The target is a eukaryotic glutaredoxin domain-containing protein.

Target sequence: MAMTKAKEIVSSNSVVVFRRGFDGVLLSKSYCPFCDKVKQLLSQLGATYKAVELDAESDGSEIQSALAQWTGIRTVPNVFIGGNHIGGCDMTTALHKEGKLVPLLTEAGAVANSST

Starting binder sequence: SPNRPSRAEVKAAIRRADALMKKYKLNGPPSERTLRELYRMKRFLLRVRARANPELAFMVELEIAGLDQFIGDVKGVLERLRAAQ

The predicted pose of the binder on its target:
């Protein structure tokens, strides 16, 4: 089911990838400008993340519907860090402006620790 | 088939909307024709939503929300292009 797949994508990156440093997930569509803005921000910060392009997934509509039920976010982008729901472009950008995004990414293992 | 669209028909409508937006992202600056085609797609999706069962109607509603965002972005680009002339 699409809800199970959405949770597996988030959970798999949290559980298995913790030990390998993959802890950011971005639900996206390949044409979406706000998705591009989040990708650019994460790339500028040197973050490792998995982008799921919902317009390329055969069950992308079902995944998006499940995410809307699960998180309340109806559109893309939709961001998870360390298995925790962050929100869309505005929330992700706001966390960065507040100096909170890099610490979340570091804790999740998505960026190199600055002390190393 | 009945007046109510099937799951496959709804998903095809959504894929068609995604493909249209992807096409315009890839093919350079938008024009007034771009907006006309996007609004035509929105009217089509609204008809699909109106006929669909609640689960499928919600999927279409999410697609319309994304399309509205895209239309807003296109309008912004067109306004900037007009101002540069």

All structures and effects on binding described here are computed predictions, untested by experiment.

Q: What does M59L+L62D, in helix 3, do to the starting binder?

A: The pair is predicted to weaken binding greatly. Binder M59 originally rests against target S61 and E62, while binder L62 nestles among target Q64, S65, A68 and R74. The variant cannot be placed reliably on the target. Burying a charged aspartate in place of leucine is a plausible cause, though M59L may contribute. The starting design remains the parent sequence.

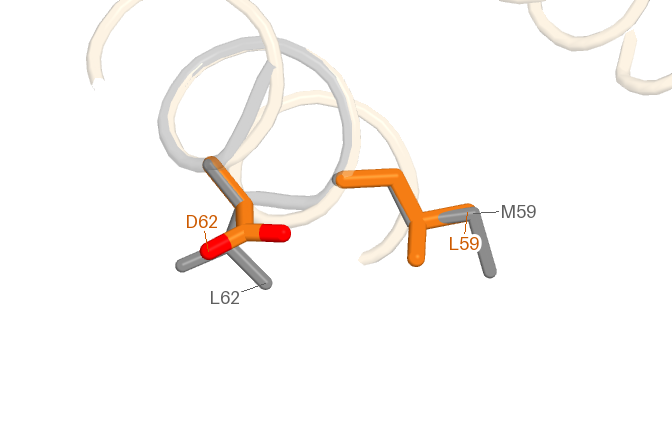
L62D and M59L with the old binder overlaid on the new pose, old side chains gray and new ones orange; target residues, blue in other close-ups, are too distant to be drawn. Each close-up shows one of several predicted models, with close polar atoms joined by dashes; the discussion ignores those that don't recur across predictions.

Q: How does F58N+L62Y, on the same helix, compare with the parent sequence?

A: It ranks far lower. Binder F58 and L62 together cover target S65, A68 and R74, and no dependable binding arrangement emerges once both are replaced. Asparagine offers less nonpolar surface and tyrosine may crowd the leucine site, but this round cannot separate their effects. Neither is kept.

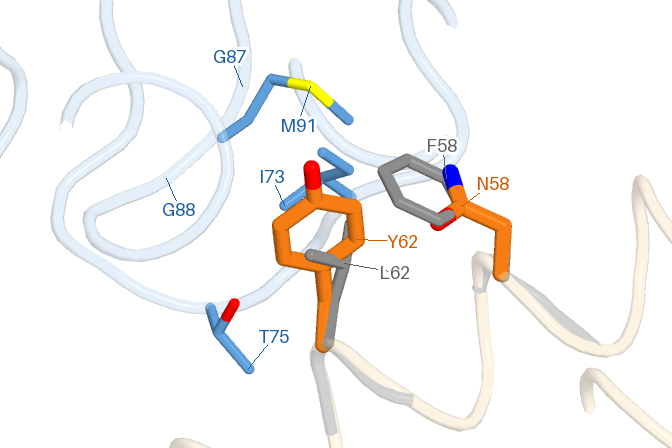
L62Y and F58N, overlaid in the new pose, with target I73, T75, G87, G88 and M91.

Q: What follows from G66S+D73H, further along helix 3?

A: Predicted affinity increases. Binder G66 only grazes target T75, and serine makes similarly faint contact with target K29, Y31 and Q64. Binder position 73 lies against target P33 as either aspartate or histidine. A largely neutral ring may suit proline better than a carboxylate does, but the contacts do not show which mutation helps. Both enter the parent sequence.

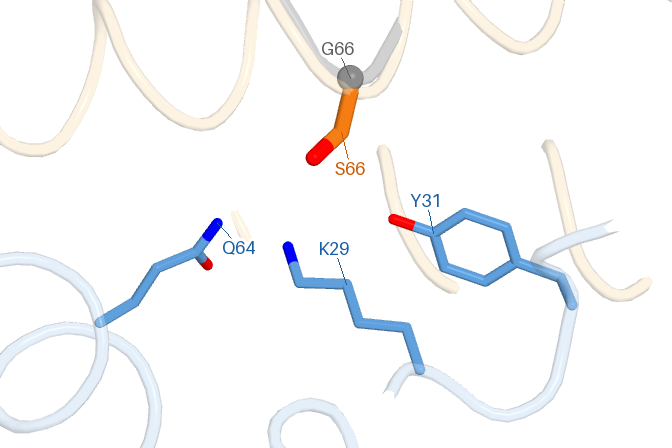
G66S with target K29, Y31 and Q64.

Q: What is the effect of K22R in binder helix 1?

A: This mutation is expected to enhance affinity. Arginine keeps the lysine's contact with target Y31 and adds a salt bridge to target D55, although binder F70 loses contact with target P33. The long side chain and flat, charged tip of arginine probably let it engage the ring and the acid together. K22R is carried forward.

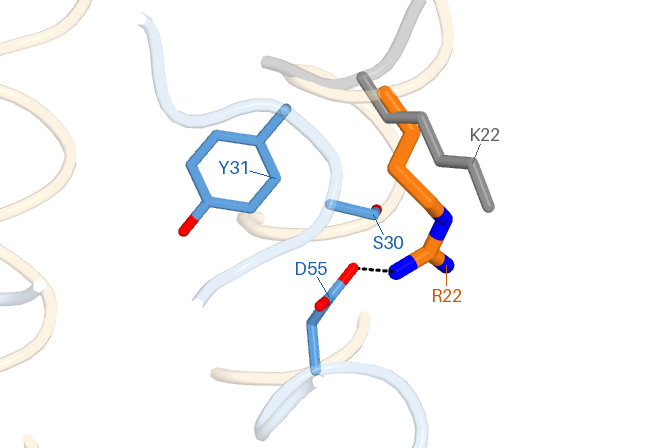
K22R with target S30, Y31 and D55.

Q: How does the binder respond to D18E+F58M, in helices 1 and 3?

A: Predicted affinity decreases sharply. Glutamate at binder position 18 retains the salt bridge to target K29 and contact with target Y31 and D55, but loses the hydrogen bond to Y31. Methionine only brushes target S65 and R74, where phenylalanine sat firmly. Binder F70 also trades target Y31 for P33, and binder K11 fits less closely against target E62. Either mutation could be responsible, and both are dropped.

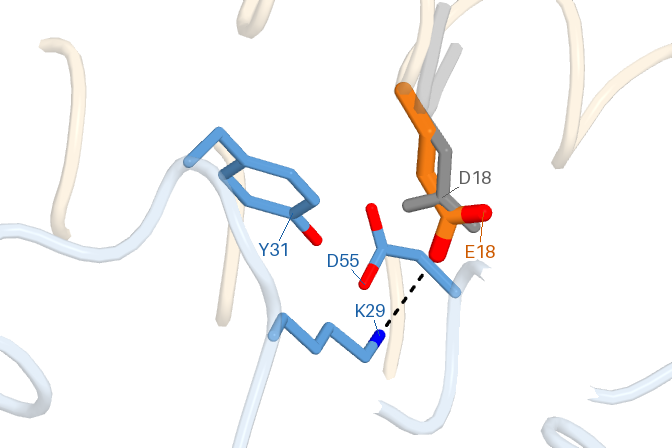
D18E with target K29, Y31 and D55.

Q: What happens with R22W+Q69Y, which places an aromatic residue on each of these helices?

A: The combination is predicted to impair binding severely. In the parent sequence, R22 engages target Y31 and D55, and binder Q69 leans on target F34. The variant has no trustworthy pose, so its contacts are unknown. Tryptophan cannot form the salt bridge, and either ring may be too bulky. The parent sequence stands.

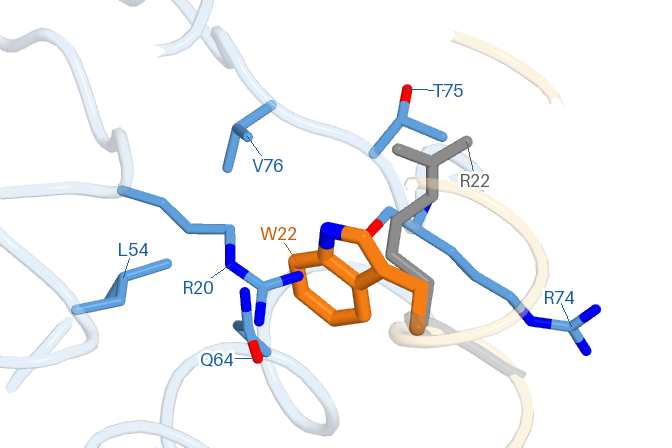
R22W, overlaid in the new pose, with target R20, L54, Q64, R74, T75 and V76.

Q: Where does S66G+V74A, in helix 3, rank?

A: It ranks higher than the parent sequence. The restored glycine exchanges faint contacts with target K29, Y31 and Q64 for a light touch on target T75. Binder position 74 has no lasting target contact as valine or alanine, and binder K25 loses its hydrogen bond to the backbone of target S30. These contacts do not explain the gain. Both mutations are kept, so the parent sequence now differs from the start by K22R+D73H+V74A.

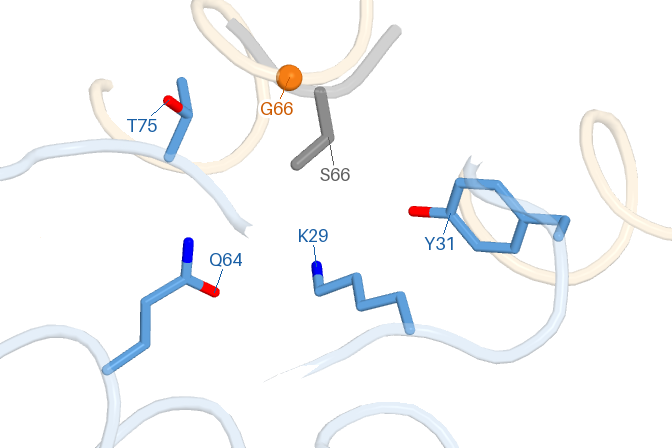
S66G with target K29, Y31, Q64 and T75.

Q: What does M59H in helix 3 do on its own?

A: It is expected to reduce affinity substantially. Binder M59 lies against target S61. Histidine touches both target S61 and E62, while binder K11 loses its close fit against E62. The rigid, polar ring may suit this spot less well than flexible methionine and may disturb the nearby lysine. Methionine stays.

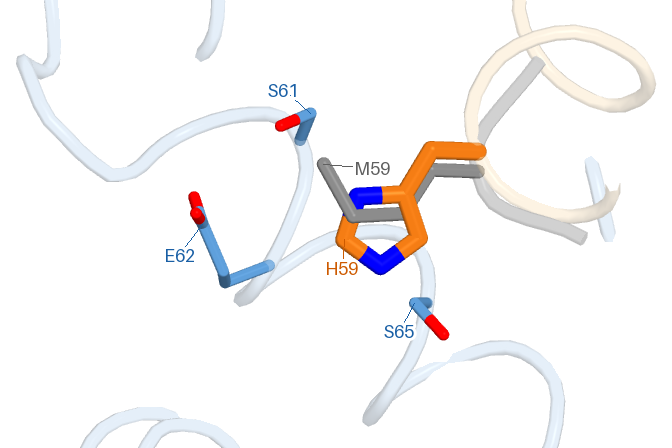
M59H with target S61, E62 and S65.

Q: How does I14L+H73V, in helices 1 and 3, fare?

A: Predicted affinity decreases. Binder position 14 skims target S61 with either side chain. Valine at binder position 73 keeps the contact with target P33 and adds target F34, and binder K25 regains its hydrogen bond to the target S30 backbone. The contacts offer no clear reason for the decline, and neither mutation is retained.

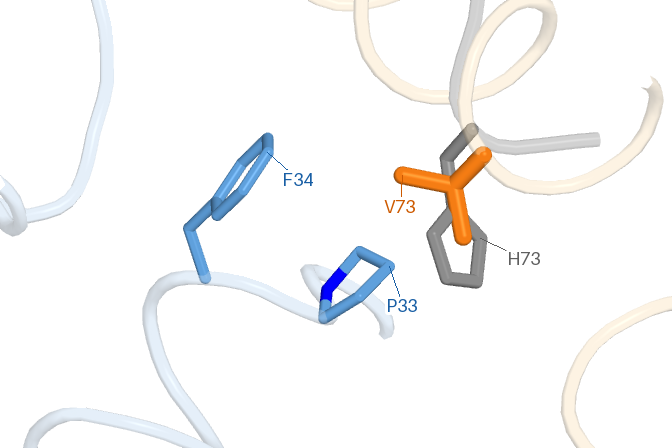
H73V with target P33 and F34.

Q: What comes of M59H+Q69H, both in helix 3?

A: The variant ranks far lower. It adopts a different pose, in which binder position 59 moves from target S61 to V25. Histidine at binder position 69 keeps the contact with target F34 and also reaches target C89, hydrogen bonding to its backbone. M59H already carries a large predicted penalty alone, so the effect of Q69H is uncertain. The parent sequence is unchanged.

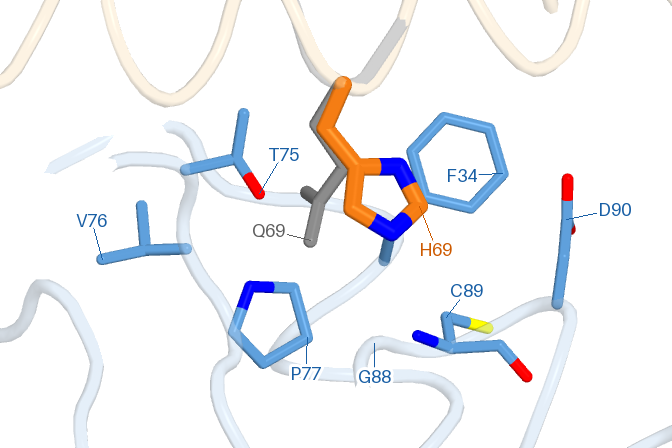
Q69H, overlaid in the new pose, with target F34, T75, V76, P77, G88, C89 and D90.

Q: What is predicted for E63F+H73Y, also in helix 3?

A: These mutations are predicted to weaken binding markedly. Binder E63 normally forms a salt bridge with target K29, and binder H73 rests on target P33. No reliable complex emerges for the variant. Removing a charged partner of K29 is a reasonable explanation, although the larger ring at position 73 may also matter. Both are discarded.

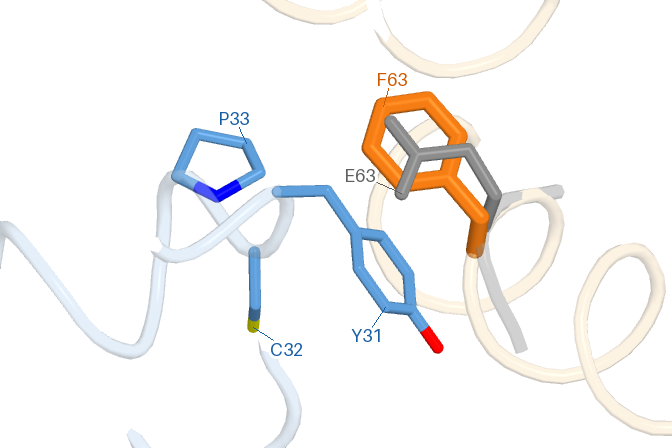
E63F, overlaid in the new pose, with target Y31, C32 and P33.

Q: How does R7F+Q69V, in helices 1 and 3, affect the design?

A: Predicted affinity falls steeply. In the parent sequence, R7 pairs with target E62 and binder Q69 contacts target F34, whereas the variant's placement is uncertain. Phenylalanine cannot supply the salt bridge, and short, branched valine is less favorable in a helix than glutamine. Either could contribute, and neither is carried forward.

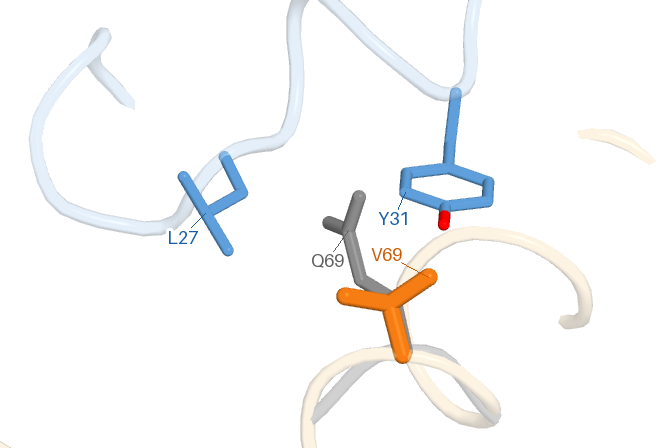
Q69V, overlaid in the new pose, with target L27 and Y31.

Q: What results from the single mutation D18Y in helix 1?

A: It is predicted to impair binding greatly. Binder D18 forms a salt bridge with target K29 and a hydrogen bond with target Y31. Tyrosine makes neither, lying against target F22 and D55 in a shifted pose. Binder M21, R22 and K25 all leave target Y31, while binder M21, K25 and M59 pick up target F22, V25 and E62, respectively. The small acid appears to hold helix 1 in register around Y31, and it stays in the parent sequence.

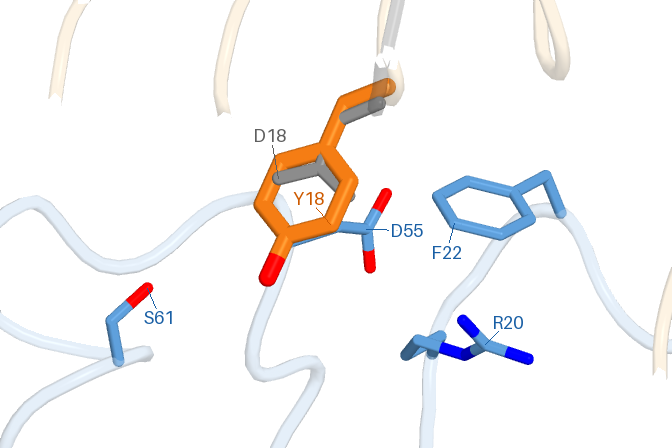
D18Y, overlaid in the new pose, with target R20, F22, D55 and S61.

Q: Where does M59Y, in helix 3, place the binder?

A: It ranks far below the parent sequence. Methionine contacts target S61, but with tyrosine the binder has no well-defined pose. Taken with M59H, this suggests that the site accommodates a slim, flexible side chain more readily than a ring. M59 is retained.

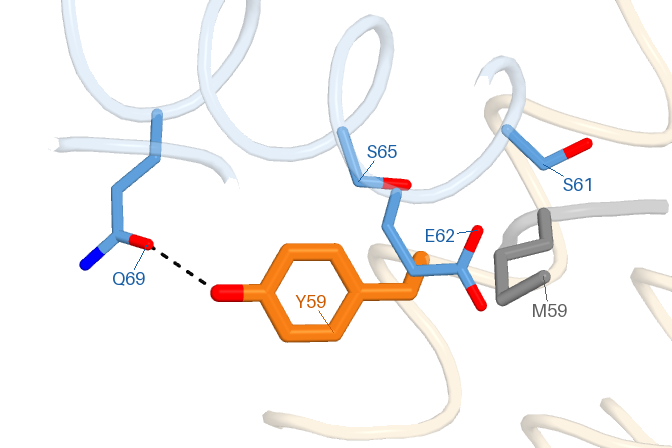
M59Y with target S61, E62, S65 and Q69.

Q: What does a round with K11T+R22P, both in helix 1, show?

A: The pair is expected to reduce affinity sharply. Binder K11 forms a salt bridge with target E62 and a hydrogen bond to the target S58 backbone, while binder R22 engages target Y31 and D55. The variant cannot be positioned with confidence. Threonine is short and uncharged, and proline both removes a charge and tends to break helices, so each is a plausible cause. Neither is kept.

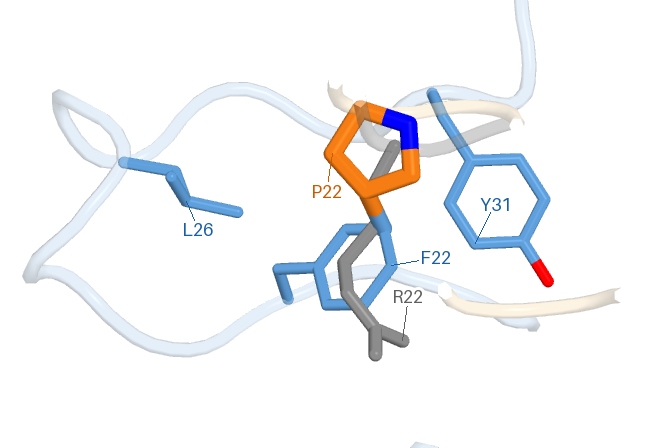
R22P, overlaid in the new pose, with target F22, L26 and Y31.

Q: How does F58E+F70Y, in helix 3, compare?

A: It is predicted to weaken binding. Binder position 58 gives up contact with target S65 and A68 for a salt bridge to target R74. Tyrosine at binder position 70 keeps target Y31 and adds target P33, and binder K25 regains its hydrogen bond to the target S30 backbone. An exposed charge pair may not repay the lost nonpolar contact, though F58E is not tested alone. The parent sequence stands.

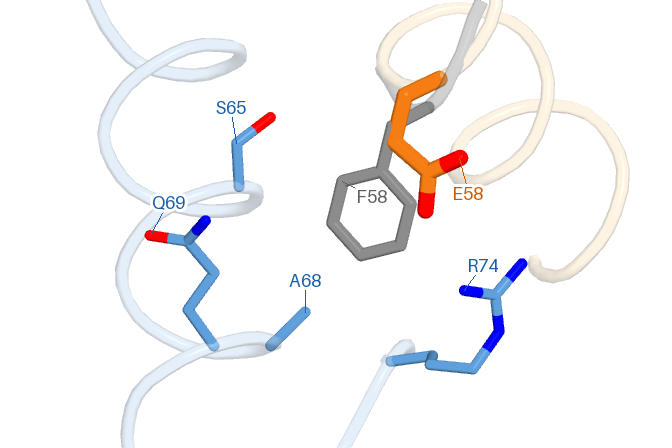
F58E with target S65, A68, Q69 and R74.

The best design overall carries K22R+D73H+V74A. It ranks far higher than the start, and its interface is predicted with confidence.

Final binder sequence: SPNRPSRAEVKAAIRRADALMRKYKLNGPPSERTLRELYRMKRFLLRVRARANPELAFMVELEIAGLDQFIGHAKGVLERLRAAQ

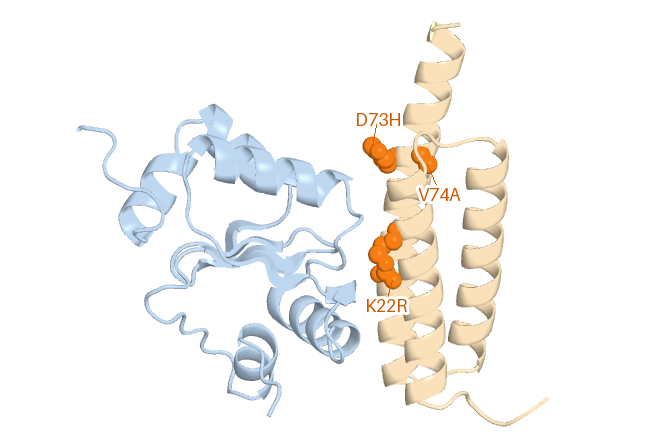
The final complex, with the target pale blue, the binder pale orange and the side chains that differ from the start as orange spheres.

Q: What does this target want from a binder?

A: The predictions favor a helix 1 that surrounds target Y31 and matches the charges nearby. Binder D18, M21, R22 and K25 all contact that ring, joined by F70 from helix 3. A short acid at binder position 18 reaches both target K29 and Y31. Arginine at position 22 adds a salt bridge to target D55, and K22R is the only gain traced to a single mutation. Positive side chains at binder positions 7 and 11 meet target E62, and another at 25 meets target D36.

On helix 3, the favored designs keep nonpolar F58, M59 and L62 against the target helix spanning S61 to A68, with binder E61 and E63 pairing with target R74 and K29. Binder Q69 and H73 cover target F34 and P33. Small residues occupy binder positions 66 and 74 in the best design, though their separate contributions are unresolved.

The predictions argue most directly against histidine or tyrosine at binder position 59 and tyrosine at 18. Paired mutations also caution against replacing F58 or L62, removing the charges at 7, 11, 22 or 63, and putting proline in helix 1. Several lower-ranking variants gain new contacts, so an added contact is not in itself a sign of higher predicted affinity.